The surface that this binder covers on its target, a DUF985 domain-containing protein, is assembled from strands, their adjoining loops and a short helix. It presents a mixture of aromatic, aliphatic and polar side chains, several of them acidic.

The target sequence is: MQTADEFIQLLELEQHIEGGYYRSSYSSQSNFDQTRSLWSSIYFLLRTGEVSHFHRLTADEMWYFHAGESLTIYMISEQGELTTAQLGLNIAAGERPQFLVPKGCIFGSAMNQPGFSLVGCMVSPGFTFNDFELFNQETLMAMYPQHEDIIRRLSRNEG

The starting design is a helical minibinder of 74 residues: SALEDLADKYFNPQQKAEFLRLAEKLDRRAEEYRSSGLGIDEKRIRNLVFSLIRLFAQHEGVDHEKFMEEYKAL

Computed backbone of the complex, before any changes:
């Protein structure tokens, strides 16, 4: 089995400021509008002790498990409800190899066990930073004090 | 403008247009945070804006560290 370092090197993944490692893989040649393709995708890799910090998109995002250990996707809906999905291969334990994160959710992810997780993430319409929103910890705590524990794990303390 | 001149240095025309839209959006979002009544510290608002601009530059494949040095100096 290939290691996290081998995936990072061979797929030329770059460290992401929001956590983990990533690289753009494919993007539609057709456009949704003047600024966005119909869809785009990345490789995303998360290691022990790393998290994908809470963020929000105006596009749906499909997650596809590729290798490693399972991870949990945490989602806060527009109504403030916290839900989770287990991304992995142990179907009998309720893990799913793919999962749709609906647009408008504030979401992030973390490893369930020591190791790494390699996934594919595809958005439609295609990703732009004008559709991407980050949150600092103070803002999320004020908006959703009932979710303090996960917010402290998955939000930027410095902003 | 100085912002447009900086963008010309690092970005092609499509990237520049997207960057300028992002910068405008982040100015509006920062103002929303300031007026929200949530009491969010100005340093935290500024750091969030910087994080998003840095992430954009990294995603577009430019020298984002050098870009951010020049951006912060504006």
């Amino acid at each position: 089995m290939q290691t996290a370092d081998e995936f990072i090197q061979l797929l030329e993944l770059e460290q992401h400021i929001e956590g983990g490692y990533y690289r753009s893989s494919y993007s539609s040649q057709s456009n949704f509008d003047q600024t966005r393709s119909l869809w785009s995708s990345i490789y995303f890799l998360l290691r022990t002790g790393e998290v994908s910090h809470f963020h929000r998109l105006t596009a749906d995002e499909m997650w596809y498990f590729h290798a490693g250990e399972s991870l949990t996707i945490y989602m806060i809906s527009e109504q403030g409800e916290l839900t989770t999905a287990q991304l992995g291969l142990n179907i009998a334990a309720g893990e799913r190899p793919q999962f749709l994160v609906p647009k408008g959710c504030i979401f992030g992810s973390a490893m369930n066990q020591p190791g790494f997780s390699l996934v594919g993430c595809m958005v439609s319409p295609g990703f732009t930073f004008n559709d991407f929103e980050l949150f600092n910890q103070e803002t999320l705590m004020a908006m959703y004090p009932q979710h303090e524990d996960i917010i402290r794990r998955l939000s930027r303390n410095e902003g | 403008s100085a912002l447009e001149d900086l963008a010309d240095k690092y970005f092609n025309p499509q990237q520049k247009a997207e960057f300028l839209r992002l910068a405008e959006k982040l100015d509006r979002r920062a103002e929303e945070y300031r007026s929200s009544g949530l009491g969010i510290d100005e340093k935290r608002i500024r750091n969030l804006v910087f994080s998003l601009i840095r992430l954009f530059a990294q995603h577009e494949g430019v020298d984002h560290e050098k870009f951010m040095e020049e951006y912060k100096a504006l």

All structures and binding effects described here, however plausible, are computed rather than measured. Each step mutates the working design, meaning the best variant so far, and is judged against it.

The first step is L52N, in the binder's third helix. The starting design cannot be placed reliably on the target, so the leucine has no assignable partners. L52N is expected to improve binding greatly, and it enters the working design. Asn52 lies against target Leu134 and hydrogen-bonds to its backbone. Leucine cannot make such a bond, whose directionality probably helps fix the binder in one position.

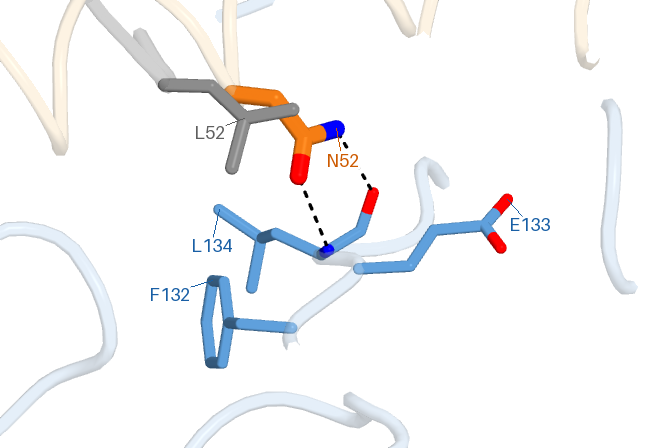
L52N beside target Phe132, Glu133 and Leu134, with the old side chain gray, the new one orange and target residues blue. Dashes in these pictures mark polar contacts in a single prediction; a bond that most other predictions lack is treated as absent in the text.

N47Y, in the same helix, replaces an asparagine that only grazes target Asn136, Glu158 and Gly159. The predicted effect on binding is unfavorable, and Asn47 stays. The tyrosine does rest against Glu158, but covering a carboxylate with a ring may cost more in lost hydration than it returns.

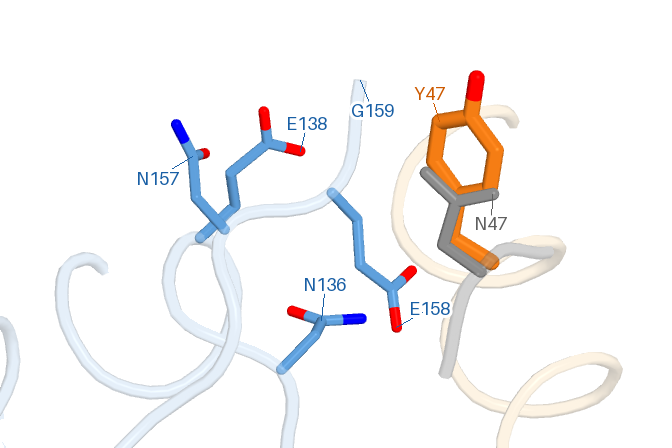
N47Y with target Asn136, Glu138 and Asn157 to Gly159.

N47S+L55K+F56M alters three positions in the third helix. Asn47 is peripheral, Leu55 nestles among target His16, Ile17, Phe129 and Phe132, and Phe56 also meets Phe129. Swapped into the working design, the set impairs modelled binding and is dropped. Lys55 hydrogen-bonds to His16 and Met56 still meets Phe129, but the binder's Leu22 and Lys25 lose contacts with that residue. A charge in a largely nonpolar patch is a plausible cause, although no mutation is isolated.

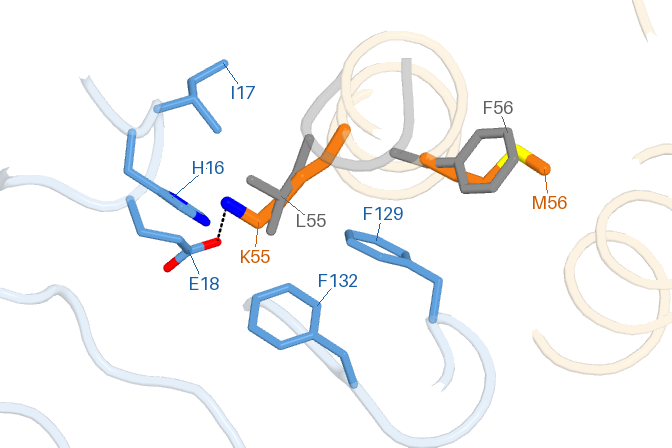
L55K+F56M among target His16, Ile17, Glu18, Phe129 and Phe132.

D41S changes a binder loop residue that has no lasting contact with the target. Following D41S, the complex shows essentially unchanged predicted binding, and the working design keeps Asp41. The serine finds no steady partner either.

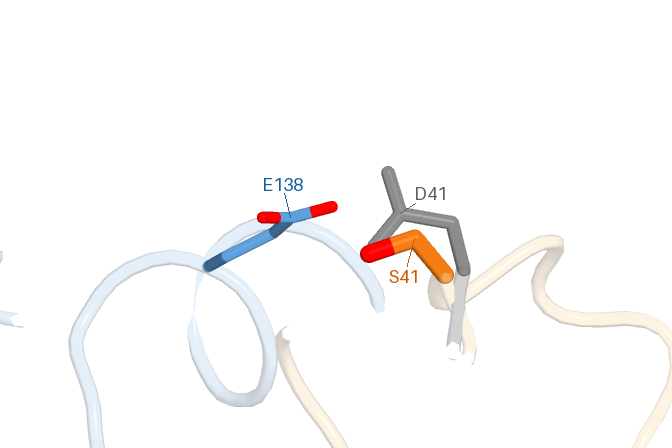
D41S and target Glu138.

L22H, in the second helix, replaces a leucine that leans on target Phe129. The computed outcome is no real change in binding, so Leu22 remains. Histidine preserves the contact and adds a hydrogen bond to the Phe129 backbone, a gain perhaps offset by the cost of dehydrating a polar ring.

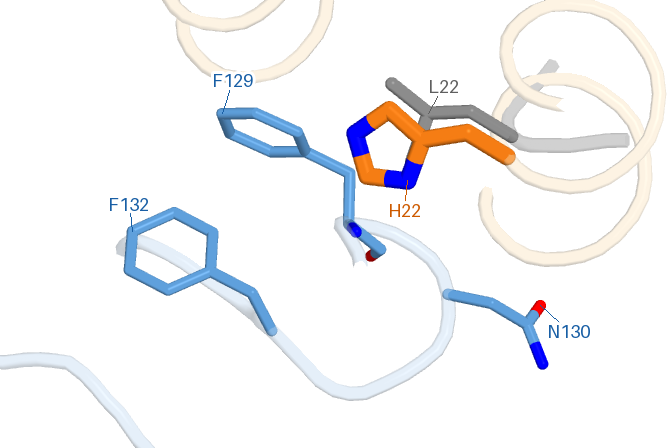
L22H beside target Phe129, Asn130 and Phe132.

R29I removes a second-helix arginine that forms a salt bridge with target Glu133 while lying near the like charge of target Arg56. The mutation is predicted to reduce affinity and is not kept. Isoleucine touches Glu133, but the salt bridge is gone, as is the hydrogen bond from binder Tyr33 to that glutamate. Pairing the acid apparently matters more than relieving the repulsion.

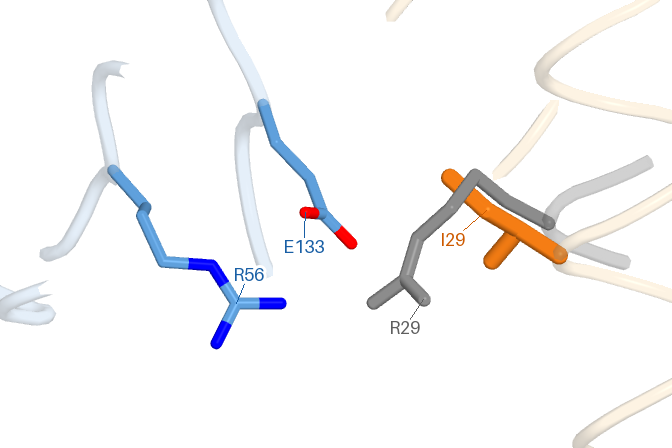
R29I with target Arg56 and Glu133.

N52E exchanges the asparagine bonded to the backbone of target Leu134 for a longer, acidic residue. It is expected to weaken binding severely, and Asn52 is retained. The variant has no reliable placement on the target. Glutamate, like the original leucine, lacks a side-chain hydrogen-bond donor, which suggests that the site needs one. Its charge may also suit this acidic surface poorly.

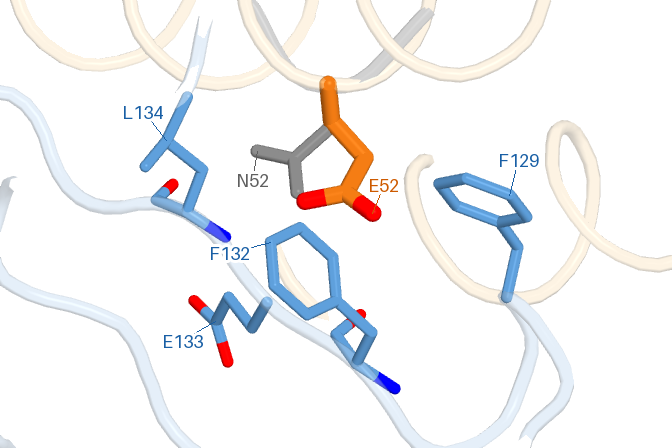
N52E laid onto the working design's pose, with target Phe129, Phe132, Glu133 and Leu134.

R21Q+E69K changes a second-helix arginine that rests on target Thr35 and a fourth-helix glutamate with no steady target contact. The predicted effect is about null, and neither mutation is carried forward. Gln21 trades the Thr35 contact for a hydrogen bond to target Asn130, seemingly an even exchange, while Lys69 stays unengaged.

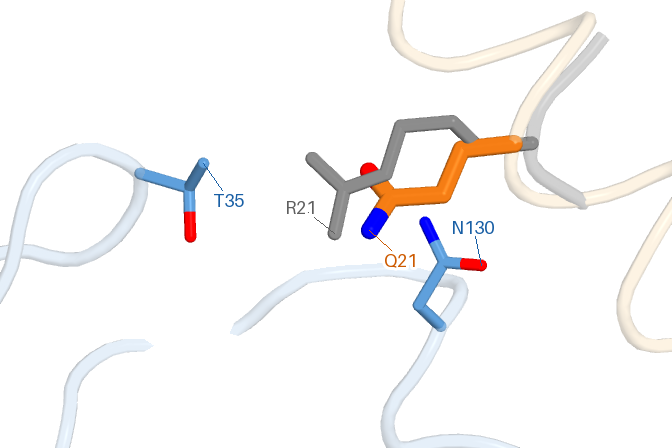
R21Q with target Thr35 and Asn130.

Y33F+R44A+S51R spans the second and third helices. Tyr33 hydrogen-bonds to target Glu133 and touches Thr139, Arg44 meets target Glu138 and bonds through its backbone to Asn136, and Ser51 skims target Leu134 and Glu158. Together the mutations boost modelled binding greatly, and all three join the working design.

Phe33 gives up the hydrogen bond but lies against both Thr139 and Met143 on the target helix, a fitting surface for a nonpolar ring. Ala44 keeps the arginine's contacts with a far smaller side chain. Arg51 forms a salt bridge with target Glu18 and bonds to the backbones of target Phe135 and Arg156, though it approaches the latter's positive charge. This step alone cannot apportion the credit.

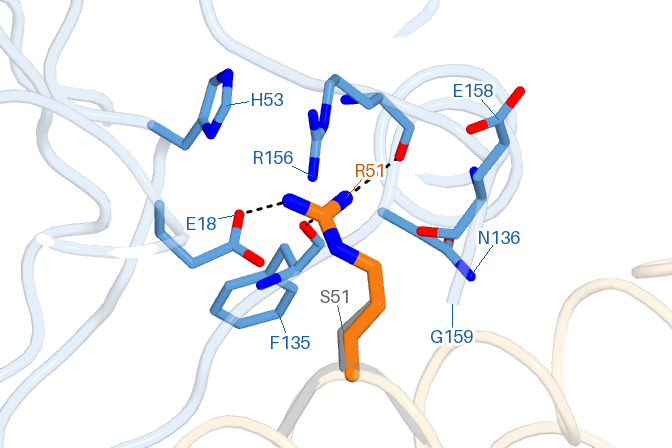
S51R amid target Glu18, Phe135, Arg156, Glu158 and Gly159.

I40F enlarges a binder loop residue that sits on target Thr139 and Ala142. With it, the complex shows impaired predicted binding, so Ile40 stays. The phenylalanine keeps both partners, but binder Phe33 loses target Met143, as though the two rings compete for limited room.

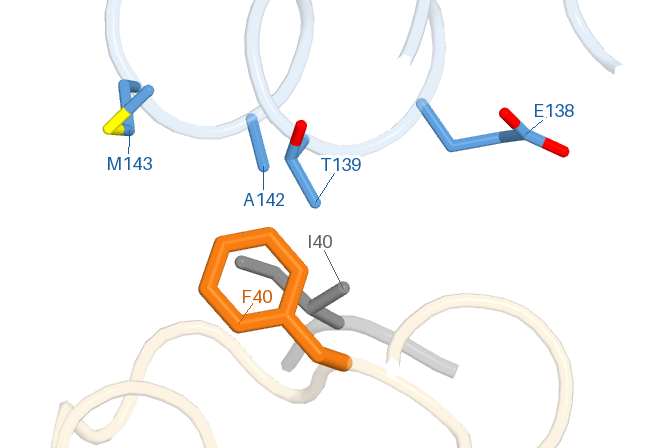
I40F against target Glu138, Thr139, Ala142 and Met143.

R21K+F33L replaces an arginine now only brushing target Thr35 and Asn130, along with the ring that covers target Thr139 and Met143. The computed outcome is a loss of binding, and the pair is set aside. Lys21 settles against Asn130, whereas Leu33 scarcely reaches Thr139 and misses Met143. The shorter reach at position 33 is the likelier cause, though it is not tested separately.

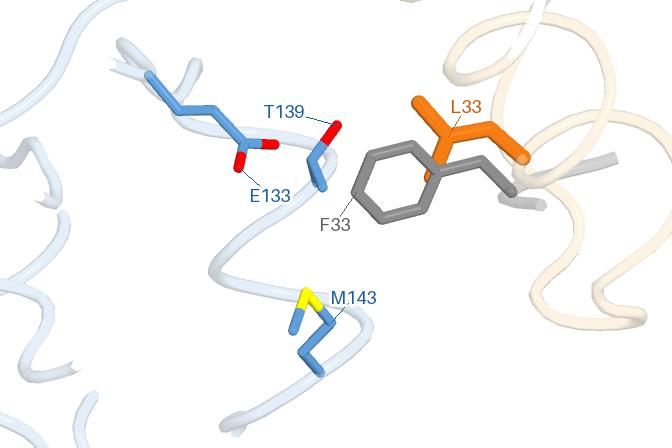
F33L with target Glu133, Thr139 and Met143.

D41H revisits the loop aspartate, which now lies close to the like charge of target Glu138. The prediction is affinity-neutral, and the working design is unchanged. His41 lies against Glu138 and hydrogen-bonds to it through both backbone and side chain. These contacts look helpful and do not explain the lack of gain.

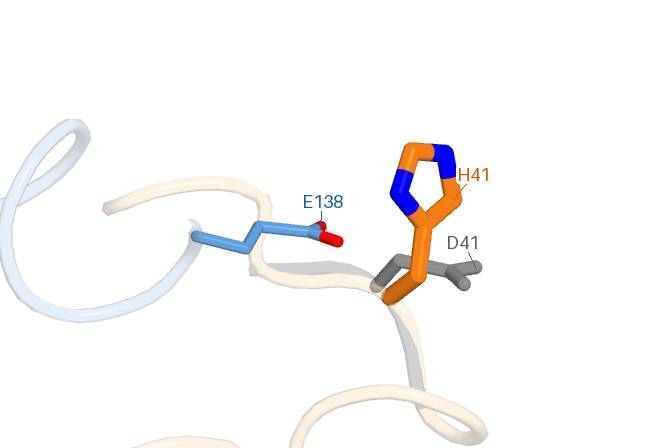
D41H and target Glu138.

K25W+H59W introduces two large rings. Lys25, in the second helix, hydrogen-bonds to the backbones of target Phe129, Asn130 and Phe132, while His59, in the third, rests on Phe129. The pair is expected to weaken binding sharply and is discarded. The binder shifts, neither tryptophan finds a steady partner, and binder Leu22 and Phe33 lose target Phe129 and Met143, respectively. Loss of the lysine's amino group, excess bulk or both could be responsible.

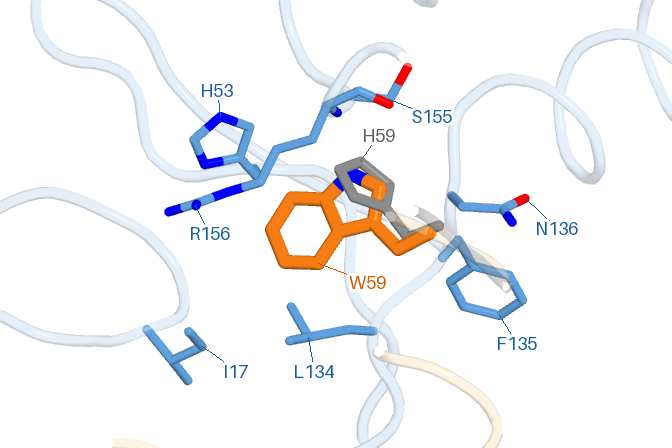
H59W with the earlier binder laid onto the variant's pose, showing target Ile17, His53, Leu134 to Asn136, Ser155 and Arg156.

K25L+L55W+H59V changes the same lysine and histidine, together with Leu55, which contacts target His16, Phe129 and Phe132. The predicted effect is unfavorable, and none is kept. Trp55 also reaches target Ile17 and Leu134, and Val59 still meets Phe129, but Leu25 merely touches Asn130. Broader nonpolar contact seems not to replace the lysine's bonds to the target backbone, a reading consistent with the previous step.

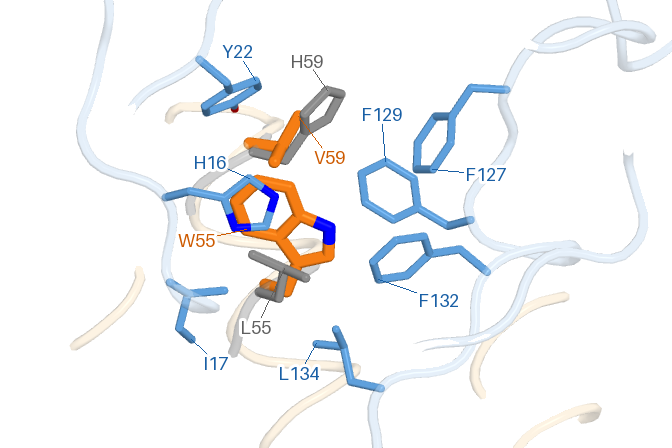
L55W+H59V among target His16, Ile17, Tyr22, Phe129, Phe132 and Leu134.

F56Y adds a hydroxyl to a binder ring that lies against target Phe129. Placed in the working design, it does not appreciably alter computed binding, and Phe56 remains. Tyrosine makes the same contact, so the hydroxyl appears to be tolerated without contributing.

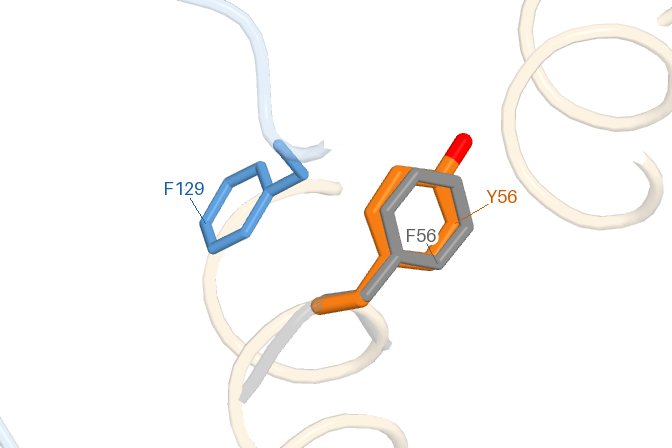
F56Y beside target Phe129.

R54S shortens a third-helix arginine that leans on target Ile17. Following R54S, the modelled complex binds about as before, and Arg54 is kept. Serine hardly reaches Ile17, and binder Arg51 loses its bond to the backbone of target Phe135. Binder Leu55 picks up Ile17, however, which may compensate.

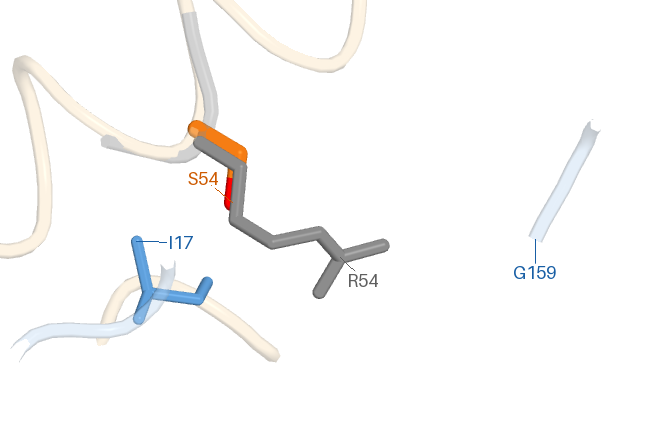
R54S with target Ile17 and Gly159.

E18N+N47L+N52I replaces binder Glu18, which grazes target Asn130 from the second helix, the peripheral Asn47, and Asn52, which bonds to the backbone of target Leu134. The predicted outcome is a loss of binding, and the set is dropped. Asn18 has no steady partner, Leu47 touches target Gly159, and Ile52 meets Leu134 without a hydrogen bond. Contacts with target Ala142 and Met143 also lapse. The missing bond fits the other results at position 52, though the companion mutations may contribute.

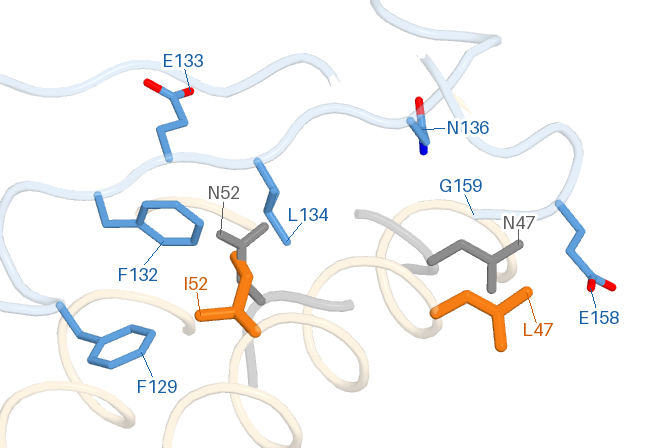
N47L+N52I with target Phe132, Glu133, Leu134, Asn136, Glu158 and Gly159.

D41S+R51S removes two binder charges: the aspartate near target Glu138, and the arginine that pairs with target Glu18 and bonds to the backbone at Phe135 and Arg156. The combination is predicted to enhance affinity and becomes the working design. Ser41 hydrogen-bonds to Glu138 through backbone and side chain, Ser51 touches only target Gly159, and binder Leu48 moves from target Asn136 to Thr139.

Relief of repulsion near Glu138 and Arg156 may explain the gain, but replacing Asp41 alone has twice been neutral, so neither serine can claim it. This variant also differs from the earlier D41S variant only by Y33F+R44A, which indicates that this pair helps without Arg51.

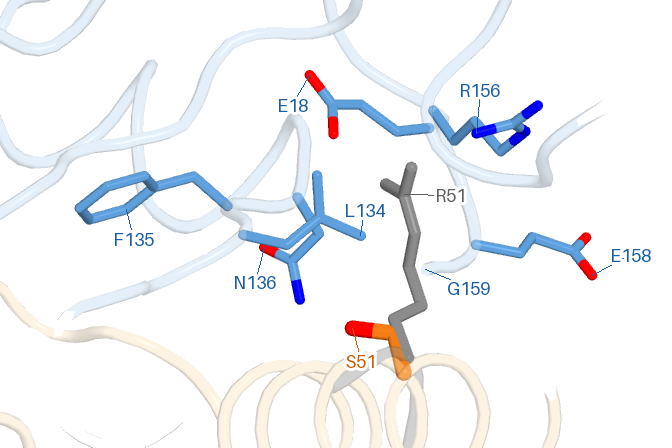
R51S amid target Glu18, Leu134, Phe135, Arg156, Glu158 and Gly159.

The best design of the series carries Y33F+D41S+R44A+L52N, has a confidently modelled interface and is predicted to bind far better than the start. Its sequence is: SALEDLADKYFNPQQKAEFLRLAEKLDRRAEEFRSSGLGISEKAIRNLVFSNIRLFAQHEGVDHEKFMEEYKAL

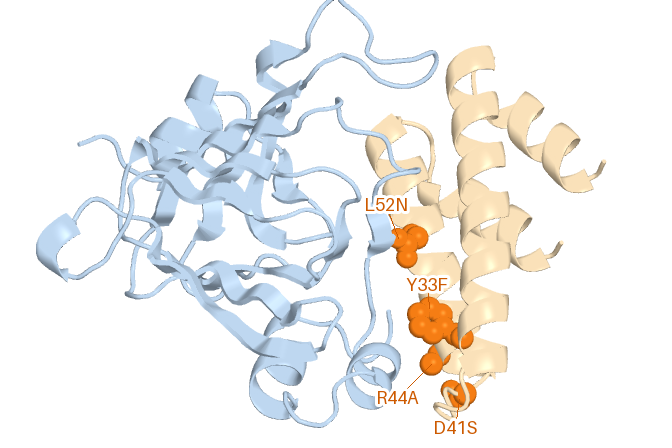
The whole final complex, with the target pale blue, the binder pale orange and side chains that differ from the start as orange spheres.

For this target, the predictions favor a binder that satisfies the exposed backbone from Phe129 to Leu134. An asparagine at binder position 52 has the clearest support, and a lysine at 25 appears important, although it is changed only in combinations. Arg29 supplies a favored counter-charge to target Glu133.

Two largely nonpolar patches flank these polar contacts. Binder Leu22, Leu55, Phe56 and His59 gather around target Phe129, with histidine tolerated at 22 and tyrosine at 56. Binder Phe33, Leu38 and Ile40 cover the target helix at Thr139, Ala142 and Met143, where the models prefer a ring at 33 and an aliphatic residue at 40. Small side chains suffice at binder positions 41, 44 and 51, and positions 21, 54 and 69 accept some change. The predictions disfavor nonpolar replacements for the binder's polar anchors at 25, 29 and 52, an acid at 52, bulky rings at 40 or 47, and probably a charge at 55.